Fitting a minibinder to the helical surface of YvkB

A surface that mixes oily patches with charged groups poses a chemical problem: a binder must cover the nonpolar parts closely without stranding charges away from water. This site on YvkB, from Schleiferilactobacillus, was such a surface, with aromatic and aliphatic side chains, exposed glycines and a few glutamates and arginines. No binder described here was made or assayed, so all structures and outcomes are computed predictions.

Target sequence: MGNNDDLQLFRDAHLLDDMTPKQVSILAAAIDVFAENGYANSSTKEIARRAGVAEGNIFSTFTNKRGLLHAIIDPVRESLFPRAMDELVKYKLATKYATLREFLDNIIRDRIDYLRNNQKVIKIFVAELFYDQSLRRQFVKKFPVAYWLQFDRQFIHLKHLGQLVNWNNREIGAVMSGIIGEVFFGYLFFGQPLSDKTVQNTINTLVDVLTPHEA

Starting binder: MTDEEFRKLTREFVKDVAKNKGKNPKKEFLKFFKKVVKKSKKPSPKLLKRAIFQGKLVIFLAKYFLS

Structure prediction before any mutation:
């Protein structure tokens, strides 16, 4: 049915195996419409039109607009994000880096590649995190906290090497997330490019902020 | 306002919130927002939305990491 690059992450996780082609088309159209217009300004009528189906097919499978949104974001929370975090841990965080710059370069570039490949789904999920307190609480409590230990271990390691400021690790996390988050949000919501220069400048900024200064 | 100018203001905002242990992130957001407006002679709606979203992000992160 049209271009389904936005569903590749779902397909690779076998989350579409029990769906009909019509249901897959509805989900793909929903991703496009929610990413383009925002959830609040989207309608099931427009989604049905884009999917080439009657609006009743949306209701029979997904119940309503909210149910369709949750068909996108619940798999992100429950499966896709944990898989992405497991891979990041295995391939990037398990390595003990010799310098702060090497650590940031590997982590940030990996996450930027992930963002570029999955931008519509991530945009929908992030937007909903800002509007839905229940989703935000579940995400904060369950998944980011579960993987924080691996970042904590790397921070402790880099501190022992004199490569990272001896701040509370939560303060370090807040600064990293704030600076990286602005770049990601500029890309997702405000049309700002993720050029190599922007990425390099972001890494340089974080190194400048988080490197210990000689006493 | 250039992207680099915006990012310098964002760095200052993020650092101030972190150093204040996240105690009053809305106050720090107001300082940041005023600087964006002041340095932008005629700030576009897009720039203002970007600054508001950045404020929401930093306030969220302060609650997540620093509360």
């Amino acid at each position: 049915m049209g271009n389904n690059d936005d569903l590749q992450l779902f397909r690779d996780a076998h989350l579409l195996d029990d769906m009909t082609p019509k249901q897959v088309s509805i989900l793909a159209a929903a991703i496009d419409v929610f990413a383009e217009n925002g959830y609040a300004n989207s309608s099931t009528k427009e989604i049905a039109r884009r999917a080439g189906v009657a609006e009743g097919n949306i209701f029979s499978t997904f119940t309503n607009k909210r149910g369709l949104l949750h068909a996108i974001i619940d798999p992100v929370r429950e499966s896709l994000f944990p898989r992405a975090m497991d891979e990041l841990v295995k391939y990037k965080l398990a390595t003990k880096y010799a310098t702060l710059r090497e650590f940031l370069d590997n982590i940030i570039r990996d996450r930027i590649d992930y963002l570029r490949n999955n931008q519509k789904v991530i945009k929908i999920f992030v937007a909903e995190l800002f509007y839905d307190q229940s989703l935000r609480r579940q995400f904060v409590k369950k998944f980011p906290v579960a993987y924080w230990l691996q970042f904590d271990r790397q921070f402790i390691h880099l501190k022992h090497l004199g490569q990272l400021v001896n701040w509370n690790n939560r303060e370090i996390g807040a600064v990293m997330s704030g600076i990286i988050g602005e770049v990601f949000f500029g890309y997702l919501f405000f049309g700002q490019p993720l050029s190599d220069k922007t990425v390099q400048n972001t890494i340089n900024t974080l190194v400048d902020v988080l490197t210990p200064h000689e006493a | 306002m250039t992207d680099e100018e915006f990012r310098k203001l964002t760095r200052e905002f993020v650092k101030d919130v972190a150093k204040n242990k996240g105690k009053n992130p809305k106050k720090e957001f107001l300082k940041f927002f005023k600087k964006v407006v002041k340095k932008s002679k005629k700030p576009s709606p897009k720039l203002l939305k970007r600054a508001i979203f950045q404020g929401k992000l930093v306030i969220f992160l302060a609650k997540y990491f620093l509360s």

The 67-residue binder met the site mainly through its first and third helices. Below, residues numbered above 100 belong to the target and the rest to the binder. Each trial made one substitution in the working design, the best so far, and was compared with it.

Trial 1, R7L in the first helix, reduced predicted binding. R7 had formed a salt bridge with the target's E182, whereas leucine hardly reached that glutamate. Losing the charge pair was the likely cost.

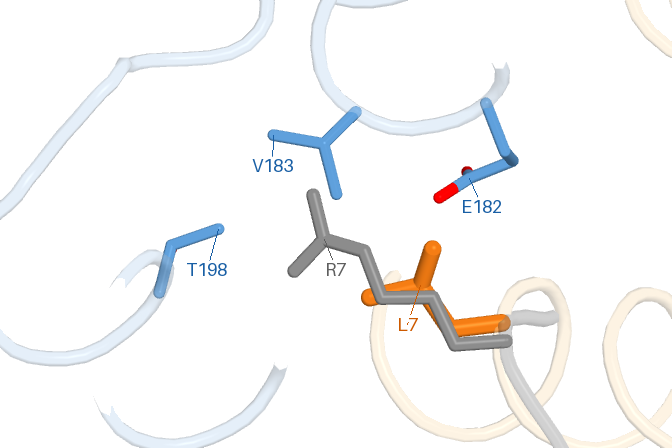
R7L near target E182, V183 and T198, with the old side chain gray, the new one orange and target residues blue, as in all the close-ups. Only one of the repeated predictions is pictured each time, with dashes for its possible hydrogen bonds; the text goes by what most predictions agree on, which may be fewer bonds.

In trial 2, K15R, also in the first helix, reduced predicted binding. Lysine had rested against the target's V209, but arginine only grazed it. The charge was the same, so the broad guanidinium group may have been a poorer fit beside a nonpolar valine.

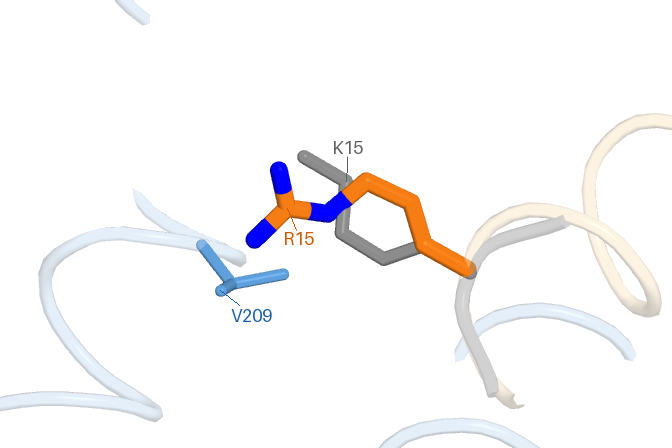
K15R beside target V209.

K46T, in the third helix, left predicted binding essentially unchanged in trial 3. K46 had lain against the target's loop residue F190 and hydrogen-bonded to its backbone. Threonine gave up nearly all of this, and binder F65 lost contact with S177, suggesting that these interactions were dispensable. The working design kept K46.

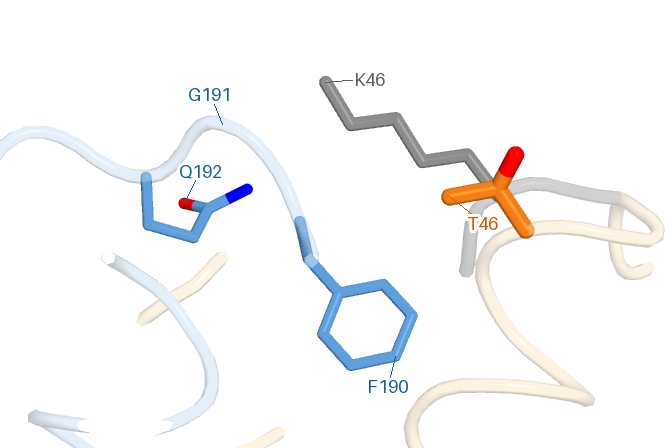
K46T with target F190, G191 and Q192.

Trial 4 tried R7F, and predicted binding was reduced. Phenylalanine lay against E182 but could not replace the salt bridge. Contact alone was apparently insufficient beside this carboxylate.

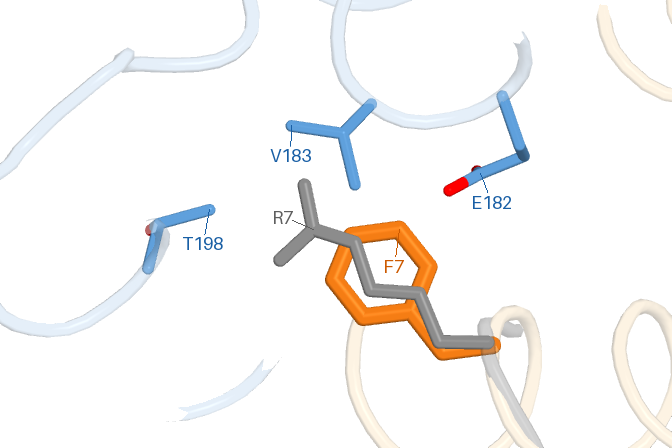
R7F near target E182, V183 and T198.

With L57M in trial 5, predicted binding stayed about the same. This third-helix leucine had covered the target's G181 and F185, and the flexible methionine also reached F130 and E182. Elsewhere, binder R11 gained contact with I179, a salt bridge to E182 and a hydrogen bond to T202, while K46 stopped packing against F190. The added contacts brought no net benefit, and L57 stayed.

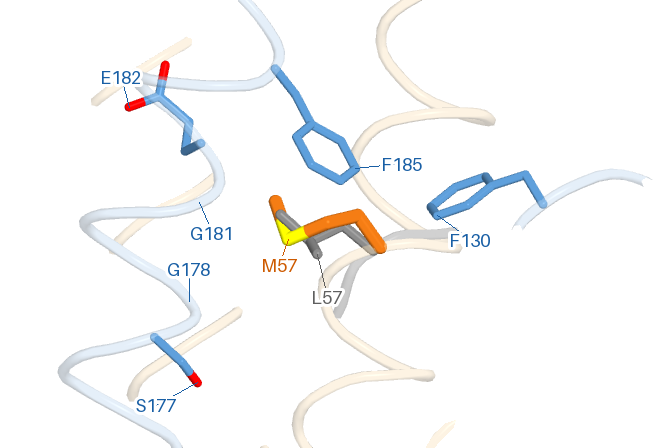
L57M among target F130, G181, E182 and F185.

Trial 6, R7G, greatly reduced predicted binding. The side chain that had paired with E182 was gone, and the binder could no longer be placed reliably, so its new contacts were unknown. Glycine also tends to destabilize helices, which may explain why it fared worse than leucine or phenylalanine.

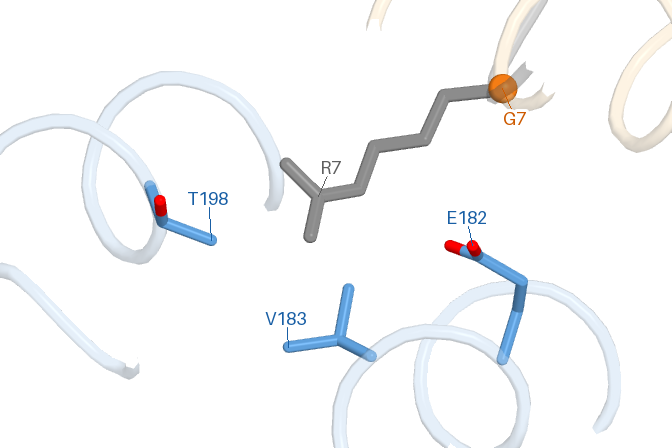
R7G with target E182, V183 and T198.

In trial 7, L66F at the end of the third helix improved predicted binding. Phenylalanine touched the same target residues as leucine, R170, E171 and A174, while binder R11 picked up I179. The contacts did not clearly explain the gain, though a broad ring might better cover the small alanine and the hydrocarbon stems of its charged neighbors. F66 entered the working design.

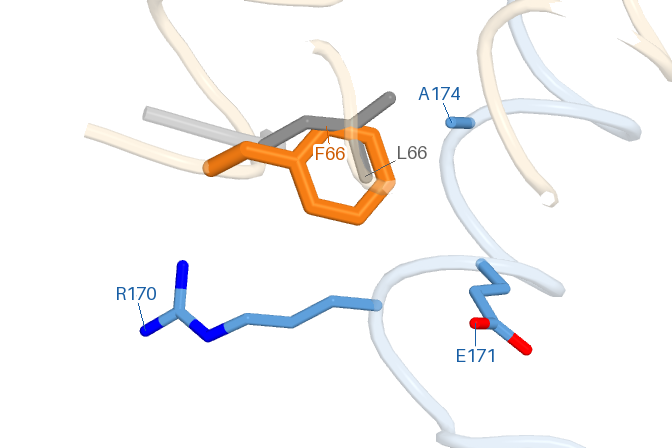
L66F against target R170, E171 and A174.

Trial 8 introduced K15L, which greatly improved predicted binding. Where lysine had touched only V209, leucine gathered W167, V175 and V209 around it. Farther off, binder Y64 gained packing and a hydrogen bond with W148. This nonpolar patch seemed to prefer a hydrocarbon side chain to either lysine or arginine, and L15 was carried forward alongside F66.

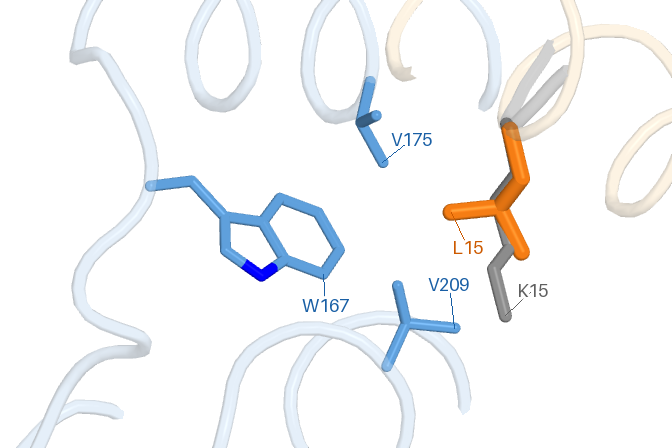
K15L with target W167, V175 and V209.

R50Y, on the third helix, reduced predicted binding in trial 9. Tyrosine kept arginine's contacts with F190 and Q192 and added G186, but turned the salt bridge with E182 into a neutral hydrogen bond. Binder F6 also left E182, and K46 no longer packed against F190. As at position 7, a positive charge appeared to be the better partner for this glutamate.

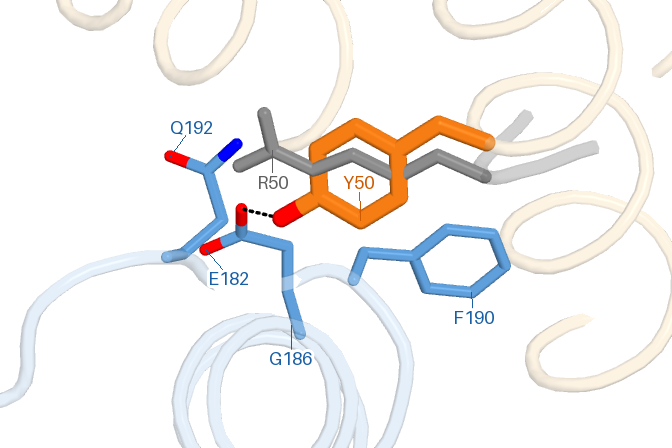
R50Y among target E182, G186, F190 and Q192.

Trial 10 made F66H, and predicted binding was reduced. Histidine retained E171 but lost R170 and A174. Binder K19 also lost a contact it had acquired with W167, and Y64 lost both interactions with W148. The smaller, more polar ring probably covered this spot less well than phenylalanine.

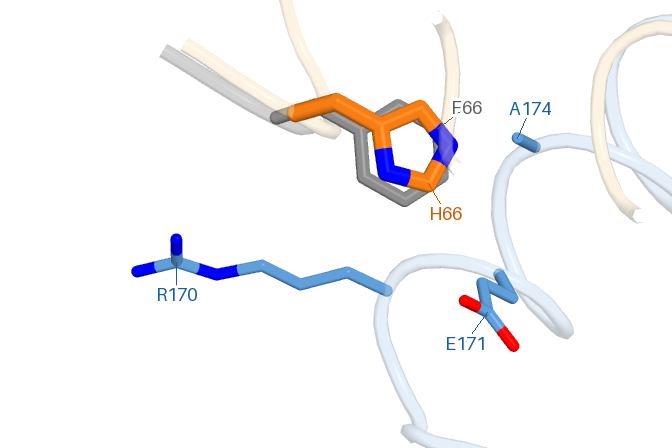
F66H beside target R170, E171 and A174.

A18K, in the first helix, reduced predicted binding in trial 11. Alanine had only brushed E171, A174 and V175. Lysine pressed against W167, E171 and V175 without forming a salt bridge, and binder D3 gained Q192. However, L15 and K19 both lost W167, and F66 lost R170, suggesting that the long side chain crowded out its neighbors.

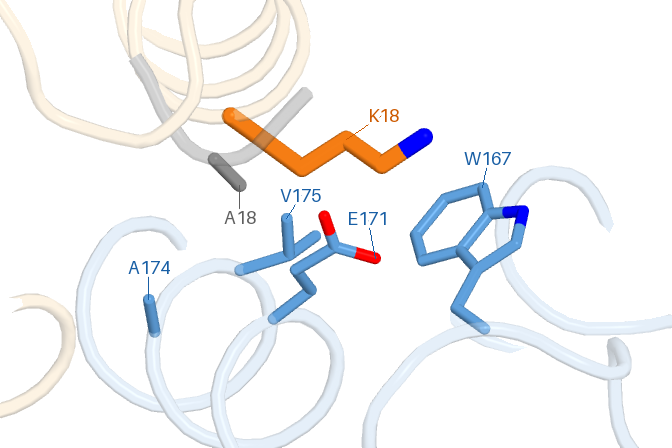
A18K near target W167, E171, A174 and V175.

For R11H in trial 12, predicted binding was about unchanged. This first-helix position exchanged contact with V209 for I179 and T205, while binder F6 lost E182. One set of contacts seemed to serve as well as the other, and R11 was retained.

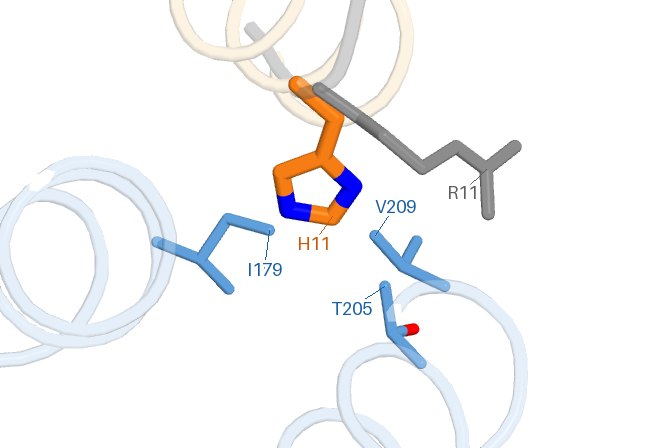
R11H with target I179, T205 and V209.

Trial 13, K21R in the loop after the first helix, made no real difference to predicted binding. Arginine preserved the salt bridge to E171 and added packing against it and N168, while binder Y64 lost its interactions with W148. Either positive residue appeared adequate, and K21 remained.

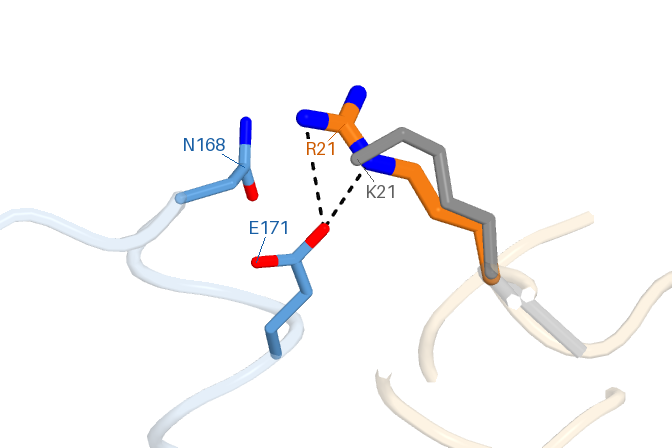
K21R beside target N168 and E171.

In trial 14, F65M reduced predicted binding. Near the end of the third helix, phenylalanine had spanned W148, R170, G173, A174 and S177. Methionine let go of R170 and S177. A flat ring probably suited the space left by the target's small side chains better than a narrow, flexible chain did.

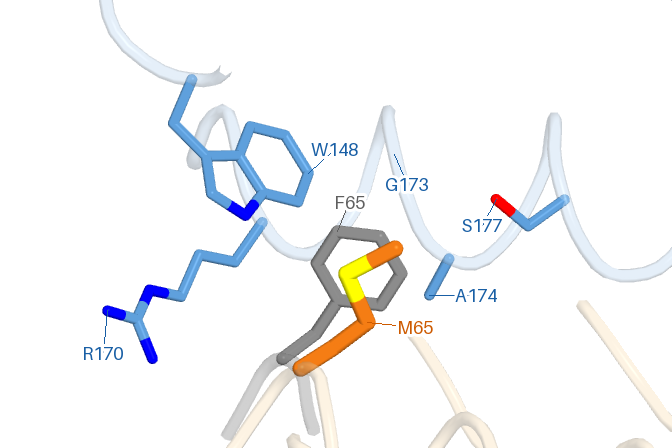
F65M among target W148, R170, G173, A174 and S177.

Predicted binding was reduced by L57R in trial 15. Arginine kept G181 and F185, reached G178, and hydrogen-bonded to the backbone of S177 and G178. Meanwhile, binder F6 lost E182, and L15 and K19 lost W167. Since methionine had been tolerated, the likely penalty was burying a bulky charged group against the target helix, which the hydrogen bonds did not repay.

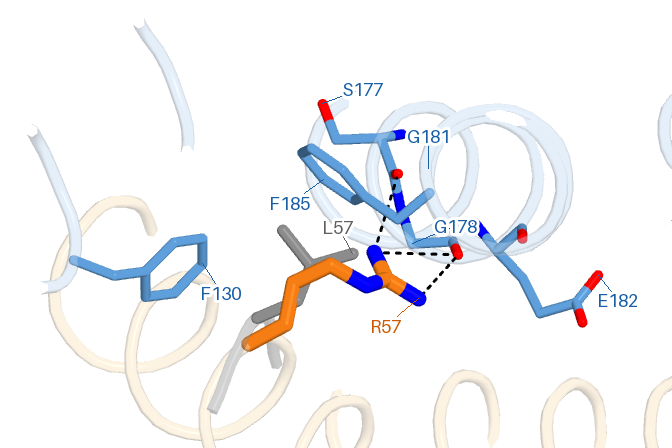
L57R near target S177, G178, G181 and F185.

Trial 16, E4R near the start of the first helix, left predicted binding about unchanged. Neither side chain held a lasting contact with the target, which probably explained why reversing the charge mattered little. Binder Y64 gained a hydrogen bond to the backbone of P144, but the substitution was not kept.

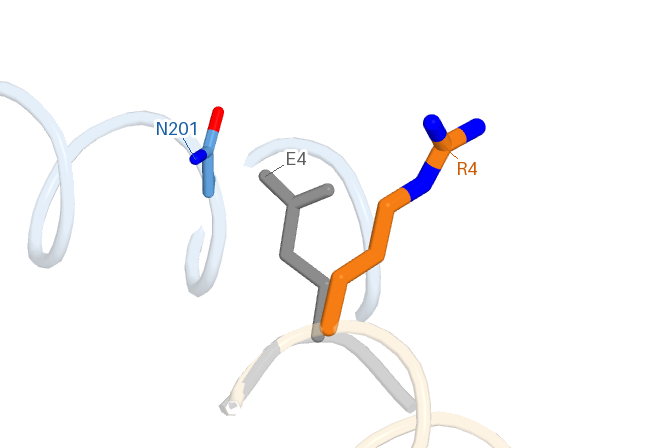
E4R with target N201.

The best design overall came from trial 8 and carried L66F and K15L. Its predicted binding was greatly improved over the start, and its interface was modelled with confidence.

Final binder: MTDEEFRKLTREFVLDVAKNKGKNPKKEFLKFFKKVVKKSKKPSPKLLKRAIFQGKLVIFLAKYFFS

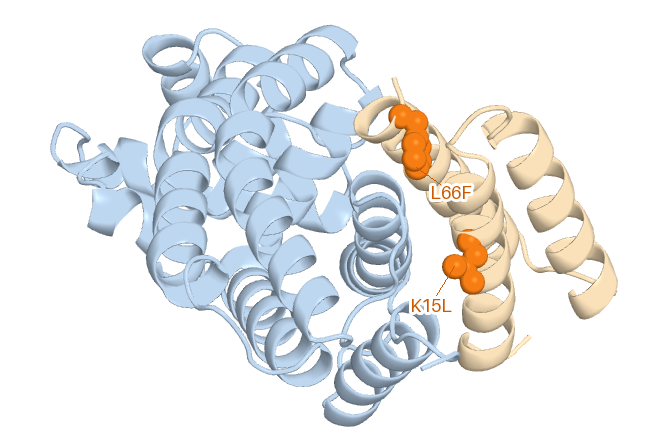
The whole final complex, with the target pale blue, the binder pale orange and the side chains that differ from the start as orange spheres.

The predictions favored nonpolar packing combined with well-placed positive charges. On the binder, that meant leucine at 15 against the target's W167, V175 and V209, phenylalanines at 65 and 66 over the area around A174, and leucine or methionine at 57 over G181 and F185. It also meant arginines at 7 and 50 to pair with E182. Position 21 accepted lysine or arginine beside E171, and positions 4, 11 and 46 tolerated the one alternative tried at each. The changes to avoid were neutral replacements for R7 or R50, above all glycine at 7, a positive charge at 15 or 57, lysine in place of the small A18, and smaller or more polar substitutes for the two phenylalanines.